User: The target is the DUF5104 domain-containing protein from Eubacteriales.
Target sequence: MFSQNSKKDIEDINKQISSFFEFIDGDIQEYSGDCASSSENNNGNKRIELDGMYHISTSKNEYYLNFYMVYKADDVPSDIGLSKIEIATEQTVNRENFMWDTSENGIFVVRE
Starting nanobody (binder), numbered sequentially along the chain: EVQLVESGGGLVQAGGSLRLSCVASGIRASAHVIAWYRQPPGNERDWVATIILDKPTYADSVKGRFTVSRDNAKNTLYLQMNSLEPEDTATYYCWDKNRKIWGQGTLVTVSS

This is the structural model for those sequences.
């Protein structure tokens, strides 16, 4: 599931998963989103990345989920897998200074 | 490589209109949170507008005058600026809040 680079501390990942589910309130009613791939070839070494964003409506709140993963990485196979999942409320995402946190791999709740 | 390239800036008289473009490459713009910012001469960058899965939001100073749209086939965002005022003079940038990447900017000068 997660890339080898993002699986260095299983206990931290389990805490992040717990925080993620605690953050989501209500029952999921709808979701929609878009996903894109990008590819690069460097002297026969291919890299294919996927990222996307989903809007999630629950019975109690609205959320945006951002993800990033590496599908193919010939020159760095340890990158292959899911790198990052981030989630925020719609209110947070609509703030003028909002941006996704890109500093580390993992599962994060973005509050501001 | 991920790039955002702004264009369409120029000199326009107050009350006039201008349409800026932000062409994205290396990403699918519809899958990211992308915003327009502007930097007046000698000042900090100010938020102008954000688009999230076809839902735009705007700074109070531009509401009703500026409109963001996206053409997914061209992977391009637009900023339509109407009723321009000298205070709108700035370098305009797109910002990918997912990748934390700025474009190079396009200068808009509004003469009185």
């Amino acid at each position: 599931m997660f890339s080898q680079n993002s699986k260095k501390d299983i206990e931290d990942i389990n805490k992040q998963i717990s925080s993620f589910f605690e953050f989501i309130d209500g029952d999921i009613q709808e979701y929609s989103g878009d996903c894109a791939s990008s590819s690069e070839n460097n002297n026969g070494n291919k890299r294919i990345e996927l990222d996307g964003m989903y809007h999630i409506s629950t019975s109690k709140n609205e959320y945006y989920l951002n993800f990033y993963m590496v599908y193919k990485a010939d020159d760095v196979p340890s990158d292959i897998g899911l790198s990052k999942i981030e989630i925020a409320t719609e209110q947070t995402v609509n703030r003028e200074n909002f941006m996704w946190d890109t500093s580390e791999n993992g599962i994060f709740v973005v509050r501001e | 490589e991920v790039q955002l390239v702004e264009s369409g800036g120029g000199l326009v008289q107050a009350g006039g209109s201008l349409r800026l473009s932000c062409v994205a490459s290396g990403i699918r713009a519809s899958a990211h949170v992308i915003a327009w910012y502007r930097q007046p001469p000698g000042n900090e960058r100010d938020w102008v507008a954000t688009i999230i899965l076809d839902k735009p939001t705007y700074a109070d100073s531009v509401k009703g005058r500026f409109t963001v749209s996206r053409d997914n086939a061209k992977n391009t965002l637009y900023l339509q600026m109407n009723s321009l005022e000298p205070e709108d003079t700035a370098t305009y940038y797109c910002w990918d809040k997912n990748r934390k990447i700025w474009g190079q900017g396009t200068l808009v000068t509004v003469s009185s």
All the structures and binding outcomes discussed here are computed from predicted interfaces; none has been measured. The first candidate carries one substitution in CDR1, S30G. What does Ser30 do beforehand, and how does the candidate fare?

Model: Ser30 has no dependable contacts to report, because the starting design has no confidently predicted placement on the target. S30G is predicted to be neutral, so the start remains the current lead. Gly30 has no reliable placement either. Glycine removes a small polar side chain, but the model gives no contacts that would explain the result.

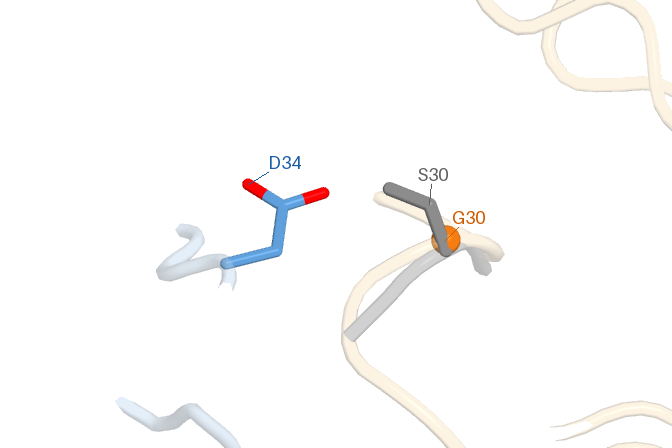
Close-up of S30G, with the old side chain in gray, the new one in orange and the target's residues, here Asp34, in blue. These views use one predicted model apiece and draw its polar contacts as dashes; the description keeps to bonds found in a majority of the models.

User: The next candidate changes three neighbors in the binder's CDR3: K97Y, N98L and R99H. What happens?

Model: Lys97, Asn98 and Arg99 also lack a trustworthy position in the current lead. Together, the substitutions are expected to reduce affinity, and the lead stays. The replacements are not confidently placed, so no contact accounts for the drop. The trio does remove two strongly basic side chains, which may matter, but nothing here separates the three effects.

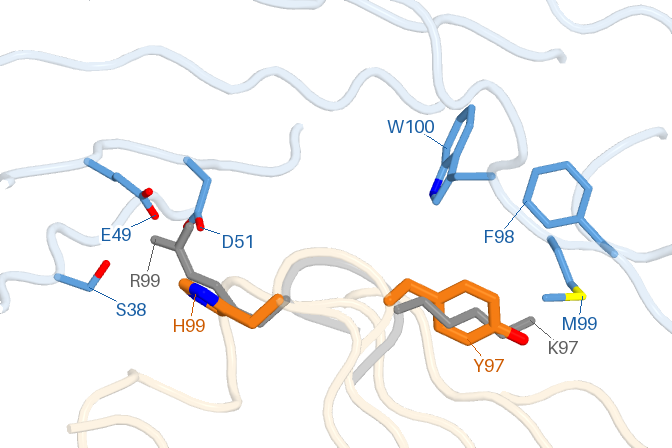
Close-up of K97Y and R99H, with the old binder laid onto the new pose, near the target's Ser38, Glu49, Asp51, Phe98, Met99 and Trp100.

User: Back in CDR1, R28H replaces a long, positively charged side chain with a smaller ring. Does that matter?

Model: Arg28 has no confident contacts at this stage. The substitution is predicted to be tolerated, with no real change, and the lead is kept. His28 is no better placed than Arg28 was, so this says little about what the position does once the binder is docked.

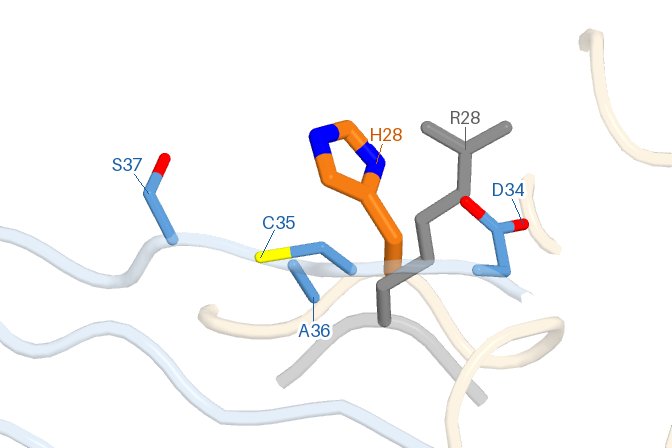
Close-up of R28H, with the target's Asp34, Cys35, Ala36 and Ser37.

User: K55W puts a large aromatic residue in CDR2 in place of a lysine. What is the prediction?

Model: Lys55 has no reliable partner on the target beforehand. K55W is expected to be a weaker binder, and the current lead stands. Trp55 gains no confident contact. Swapping a flexible charged chain for a bulky, mostly hydrophobic one may be unfavorable here, though the model does not show why.

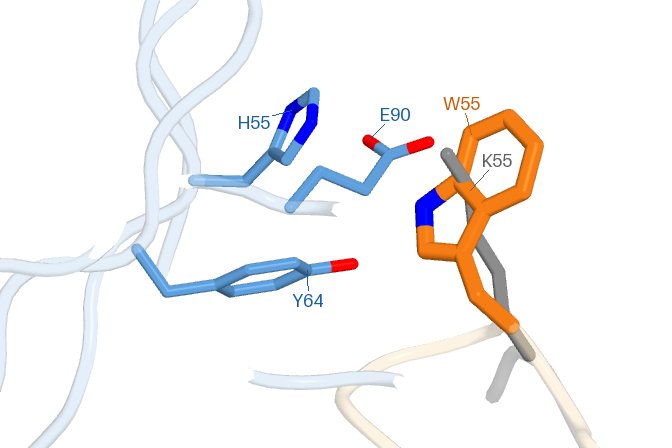
Close-up of K55W, with the target's His55, Tyr64 and Glu90.

User: I52W, also in CDR2, exchanges one hydrophobic side chain for a much larger one. How does it do?

Model: Ile52, like the rest of the lead, has no confident placement. The substitution is predicted to be deleterious, so Ile52 is retained. Trp52 has no dependable contacts either. Its extra bulk could be the problem, but that is only an inference.

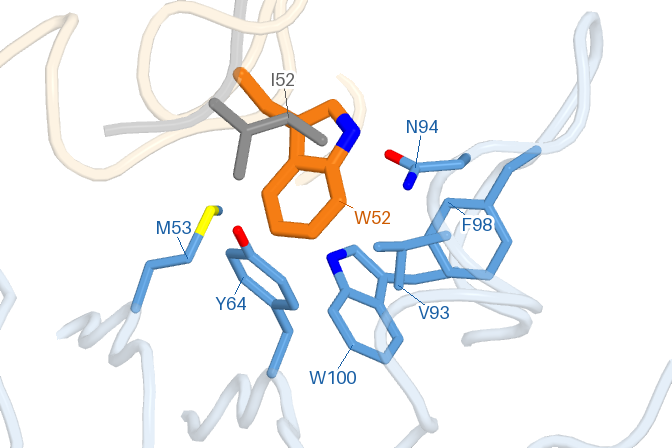
Close-up of I52W, with the target's Met53, Tyr64, Val93, Asn94, Phe98 and Trp100.

User: A31V adds a little hydrophobic bulk in CDR1. What did Ala31 touch, and what changes?

Model: Ala31 has no confidently predicted contact. A31V is expected to enhance affinity by a large margin, and it becomes the current lead. The binder now has a confident placement, with Val31 against the target's Asp34, Cys35 and Asp51. Valine offers more nonpolar surface than alanine, which probably helps it settle there.

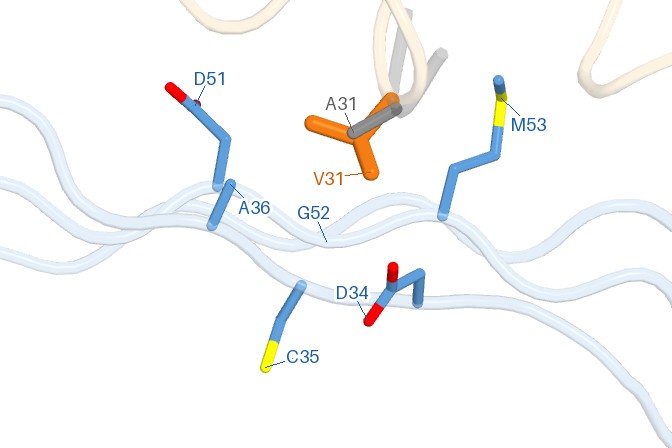
Close-up of A31V, with the target's Asp34, Cys35, Ala36, Asp51, Gly52 and Met53.

User: With contacts now visible, the next candidate combines V33T in CDR1, L53P in CDR2 and K100Q in CDR3. What is at stake?

Model: In the lead, Val33 rests on the target's Met53, Leu53 contacts Met53 and Tyr64, and Lys100 lies against Met99. The combination is predicted to be strongly deleterious, and the lead is unchanged. Thr33 hydrogen-bonds to Trp100, while Gln100 touches Met99 and Thr102 and hydrogen-bonds to the backbone of Trp100. Pro53 keeps Met53 but loses Tyr64, and Ile52 loses Met53. New polar contacts evidently do not compensate; reduced hydrophobic contact around Met53 is a plausible reason, but the three substitutions cannot be separated.

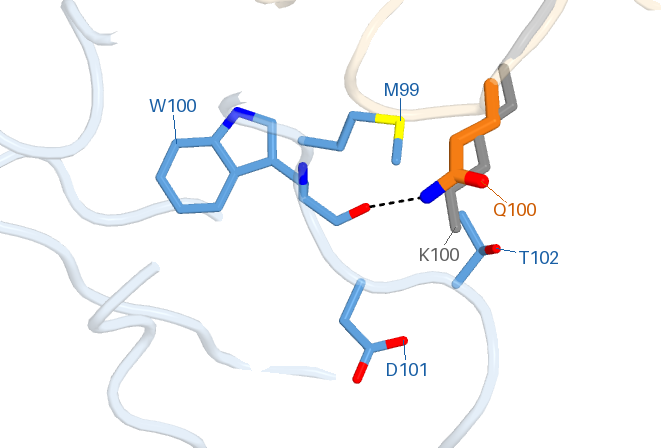
Close-up of K100Q, with the target's Met99, Trp100, Asp101 and Thr102.

User: What about I52V in CDR2 together with K97R and N98E in CDR3? All three look fairly conservative in size.

Model: Ile52 contacts the target's Met53, Tyr64 and Val93. Lys97 hydrogen-bonds to the backbones of Glu96 and Phe98, packs against Phe98 and Met99, and shares a backbone-to-backbone hydrogen bond with Trp100. Asn98 hydrogen-bonds to Asn66 and lies on Trp100. The candidate is expected to be a much weaker binder, so the lead holds. Val52 loses Met53, Arg97 keeps only its contacts with Phe98, and Glu98 exchanges the Asn66 bond for one to Trp100. The lost contacts fit the decline, though no single substitution can be blamed.

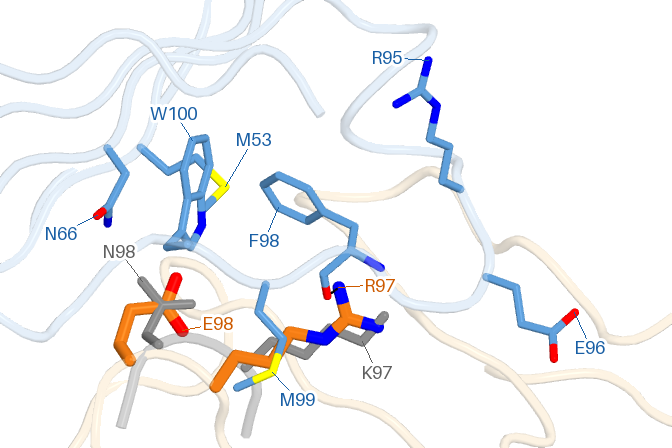
Close-up of K97R and N98E, with the target's Met53, Asn66, Arg95, Glu96, Phe98, Met99 and Trp100.

User: Another trio: L53F in CDR2, with K97E and N98H in CDR3. Could the larger ring at 53 help?

Model: The old residues have the contacts just described: Leu53 with Met53 and Tyr64, Lys97 with the 96–100 stretch, and Asn98 with Asn66 and Trp100. As a set, the substitutions are predicted to be severely damaging, and the lead remains. Phe53 does reach further, adding the target's Gly33 and Tyr54, and His98 keeps its bond to Asn66. Glu97, however, no longer bonds to the backbones of Glu96 and Phe98, and Val31 loses Asp51. Reversing the charge at 97 is one likely contributor, but the effects remain mixed.

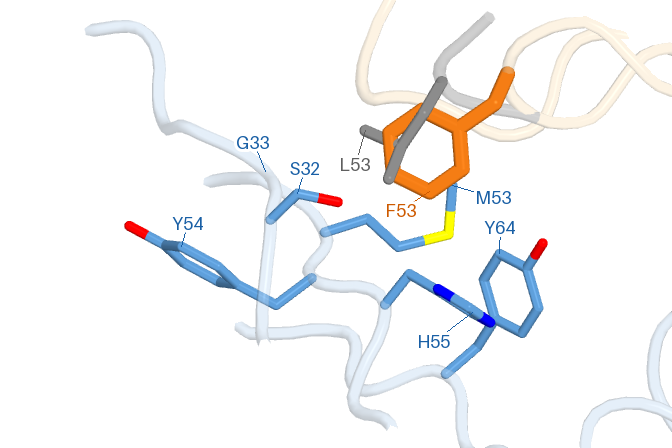
Close-up of L53F, with the target's Ser32, Gly33, Met53, Tyr54, His55 and Tyr64.

User: V31K is a single substitution in CDR1. With Asp34 and Asp51 nearby, might a lysine be welcome?

Model: Val31 currently touches the target's Asp34, Cys35 and Asp51. V31K is expected to reduce affinity greatly, and Val31 stays in the lead. Lys31 has no confident placement, so no pairing with those acids is seen. A long, charged chain is probably a poor substitute for a compact nonpolar one here, even beside acidic residues.

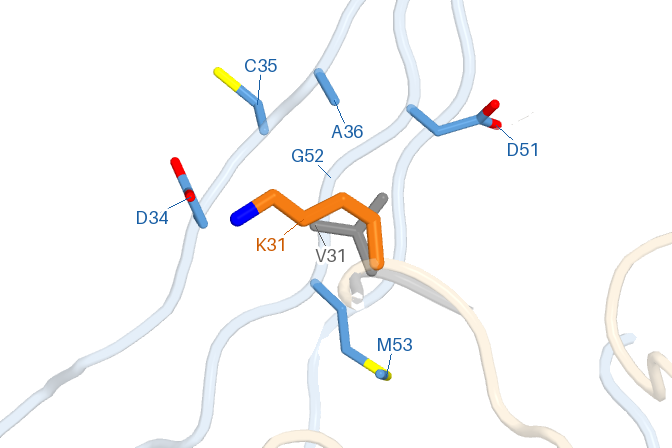
Close-up of V31K, with the variant laid onto the earlier design's pose, near the target's Asp34, Cys35, Ala36, Asp51, Gly52 and Met53.

User: K100H, in CDR3, replaces lysine with a smaller, ring-bearing side chain. What does the model say?

Model: Lys100 only packs against the target's Met99. K100H is predicted to be advantageous, and it joins Val31 in the new lead. His100 keeps Met99, adds Thr102 and hydrogen-bonds to the backbone of Trp100. Elsewhere, Val31 also reaches Ala36. Histidine can combine ring packing with hydrogen bonding, which may explain the gain. Gln100 made the same local contacts in a losing combination, so these contacts alone do not guarantee success.

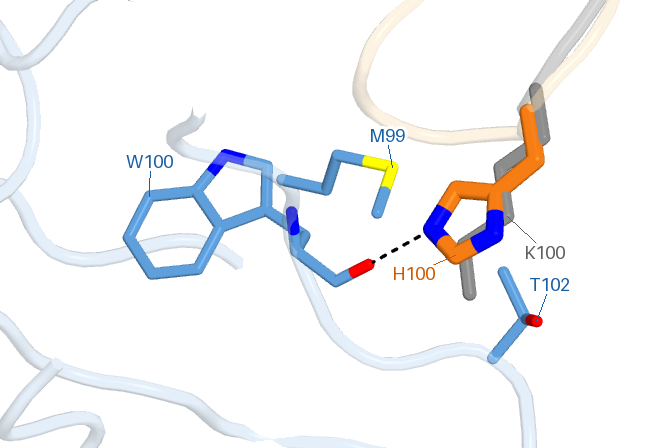
Close-up of K100H, with the target's Met99, Trp100 and Thr102.

User: Now R28Y and V33L in CDR1 come with L53F in CDR2, which makes the binder more hydrophobic overall. What follows?

Model: Arg28 packs on the target's Ala36, Val33 on Met53, and Leu53 on Met53. The candidate is expected to be a far weaker binder, and the lead is not replaced. Leu33 gains Val93 and Phe98, and Phe53 gains Tyr64, yet Val31 loses Asp34 and Cys35. Tyr28 is left with a backbone-to-backbone hydrogen bond with Ser37. The added bulk may disturb the fit around Val31, but the contacts do not show which substitution is responsible.

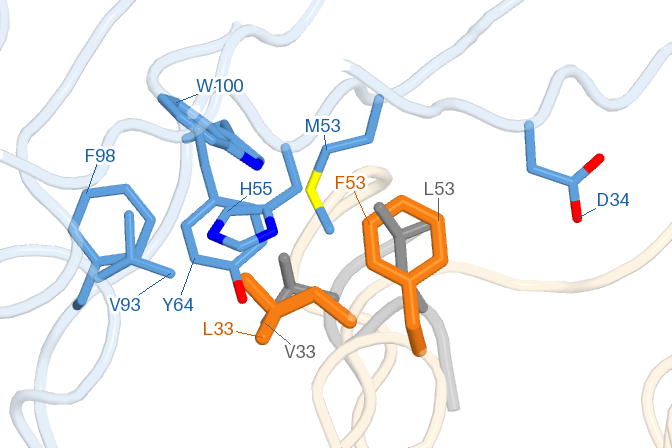
Close-up of L53F and V33L, with the target's Asp34, Met53, His55, Tyr64, Val93, Phe98 and Trp100.

User: K97V tests a CDR3 position on its own. How much does Lys97 matter?

Model: Lys97 hydrogen-bonds to the backbones of the target's Glu96 and Phe98, packs on Phe98 and Met99, and forms a backbone-to-backbone hydrogen bond with Trp100. K97V is predicted to be highly deleterious, so Lys97 is kept. Val97 still touches Phe98 and Met99, but every hydrogen bond is gone. Valine's side chain cannot hydrogen-bond, and that loss is the likely reason.

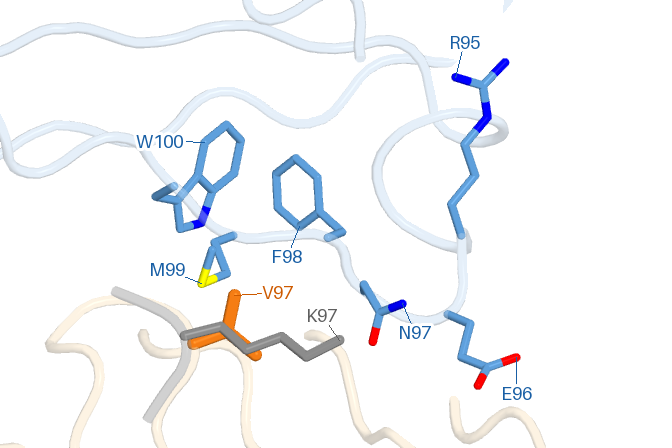
Close-up of K97V, with the target's Arg95, Glu96, Asn97, Phe98, Met99 and Trp100.

User: The next candidate has G26A in CDR1, I52H in CDR2 and N98P in CDR3. What do those positions contribute beforehand?

Model: Gly26 makes only marginal contact with the target's Ser38. Ile52 lies against Met53, Tyr64 and Val93, while Asn98 hydrogen-bonds to Asn66 and packs on Trp100. Together the substitutions are expected to reduce affinity severely, leaving the lead in place. None of the new residues is confidently positioned. A more polar residue at 52 and the loss of asparagine's hydrogen-bonding side chain at 98 are both plausible causes, but they cannot be told apart.

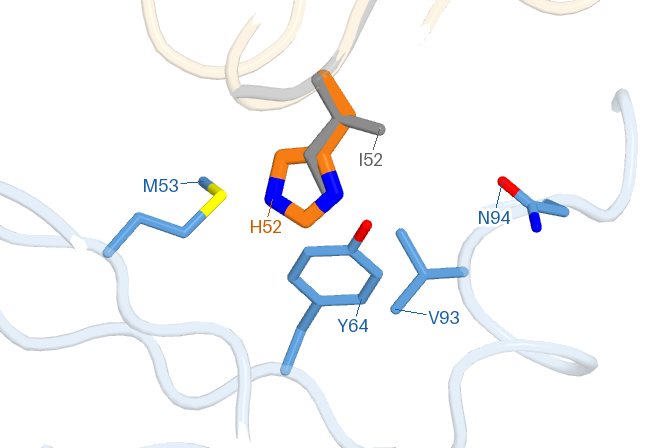
Close-up of I52H, with the variant laid onto the earlier design's pose, near the target's Met53, Tyr64, Val93 and Asn94.

User: G26T and V33I in CDR1 come with H100N in CDR3, which changes the recently introduced histidine. Is that a risk?

Model: Gly26 grazes Ser38, Val33 packs on Met53, and His100 contacts Met99 and Thr102 and bonds to the backbone of Trp100. The combination is predicted to be beneficial, and all three substitutions enter the lead. Ile33 now touches Met53, Phe98 and Trp100, and Arg28 gains contacts with Ser37 and Ser38. There are costs: Asn100 keeps only Met99, and Arg99 loses a salt bridge with Glu49. Isoleucine's extra nonpolar surface may help, but the gain belongs to the set.

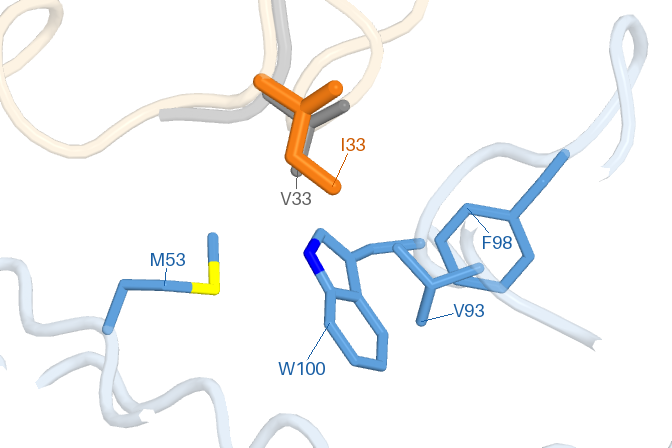
Close-up of V33I, with the target's Met53, Val93, Phe98 and Trp100.

User: R28Y now appears alone in CDR1. What does Arg28 do in this lead?

Model: It is well connected: it packs along the target's Ala36, Ser37, Ser38, Glu49, Leu50 and Asp51, hydrogen-bonds to Ser38, and forms salt bridges with Glu49 and Asp51. R28Y is expected to be a weaker binder, so Arg28 stays. Tyr28 retains packing on Ala36, Ser38 and Asp51 only. A neutral ring cannot replace arginine's charge pairing with two acids, which probably explains the loss.

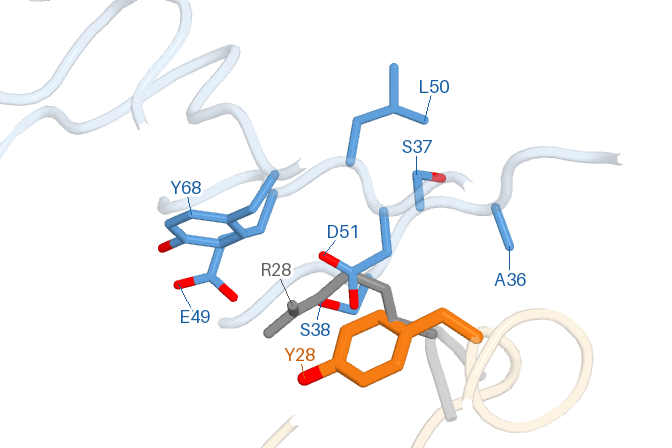
Close-up of R28Y, with the target's Ala36, Ser37, Ser38, Glu49, Leu50, Asp51 and Tyr68.

User: And R28Q, which keeps a polar side chain but removes the charge?

Model: The starting point is the same Arg28 network. R28Q is predicted to be deleterious, and the lead is again unchanged. Gln28 still hydrogen-bonds to Ser38 and packs on Ser38 and Asp51, but both salt bridges disappear. Polarity alone does not seem to be enough; the positive charge is the likely missing ingredient.

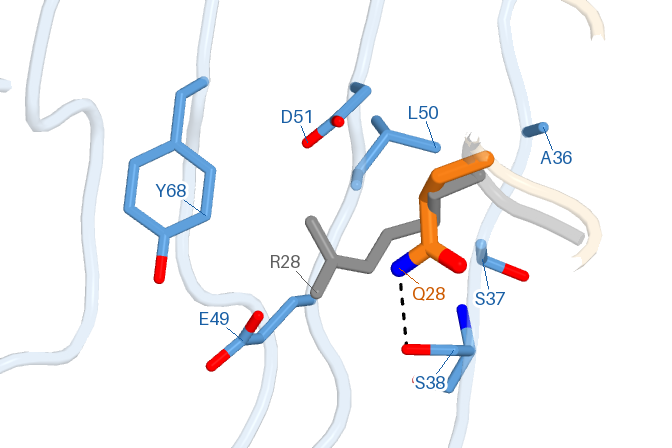
Close-up of R28Q, with the target's Ala36, Ser37, Ser38, Glu49, Leu50, Asp51 and Tyr68.

User: Which design is the overall best, and what does it carry?

Model: It is the current lead, with G26T, A31V, V33I and K100N relative to the start. It is expected to be a much stronger binder than the starting design, and its predicted interface is confident.
Final nanobody: EVQLVESGGGLVQAGGSLRLSCVASTIRASVHIIAWYRQPPGNERDWVATIILDKPTYADSVKGRFTVSRDNAKNTLYLQMNSLEPEDTATYYCWDKNRNIWGQGTLVTVSS

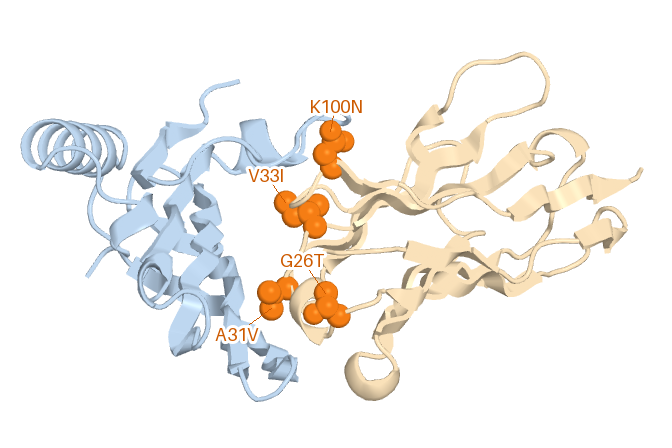
The whole final complex, with the target in pale blue, the binder in pale orange and the side chains that differ from the start as orange spheres.

User: So what does this target want from a binder?

Model: The predictions favor a positive charge facing the target's acidic Glu49 and Asp51, a nonpolar core, and a CDR3 that hydrogen-bonds to the 95–100 loop. At position 28, arginine suits the acids; tyrosine and glutamine each weaken the docked design on their own. Histidine there looked neutral, but only before the binder had a confident placement.

Position 31 favors a compact nonpolar side chain: valine beats alanine, and lysine is strongly disfavored. Position 97 favors lysine, which bonds to the loop's backbone; valine alone is damaging, while arginine, glutamate and tyrosine appear only in losing combinations.

The other lessons are less certain. Ile33, Ile52 and Leu53 supply nonpolar contact around Met53, Tyr64 and Phe98, but more bulk is not automatically better: tryptophan at 52 is unfavorable, and phenylalanine at 53 appears only in losing sets. Asn98 reaches Asn66 and Trp100, and every set that replaces it does worse. Position 100 is more adaptable: histidine improves on lysine, and asparagine is accepted within a winning set.

What to avoid, then, is removing the charge at 28, placing a charge at 31, or giving up the hydrogen bonds at 97. A new contact elsewhere is not, by itself, a sign of predicted improvement.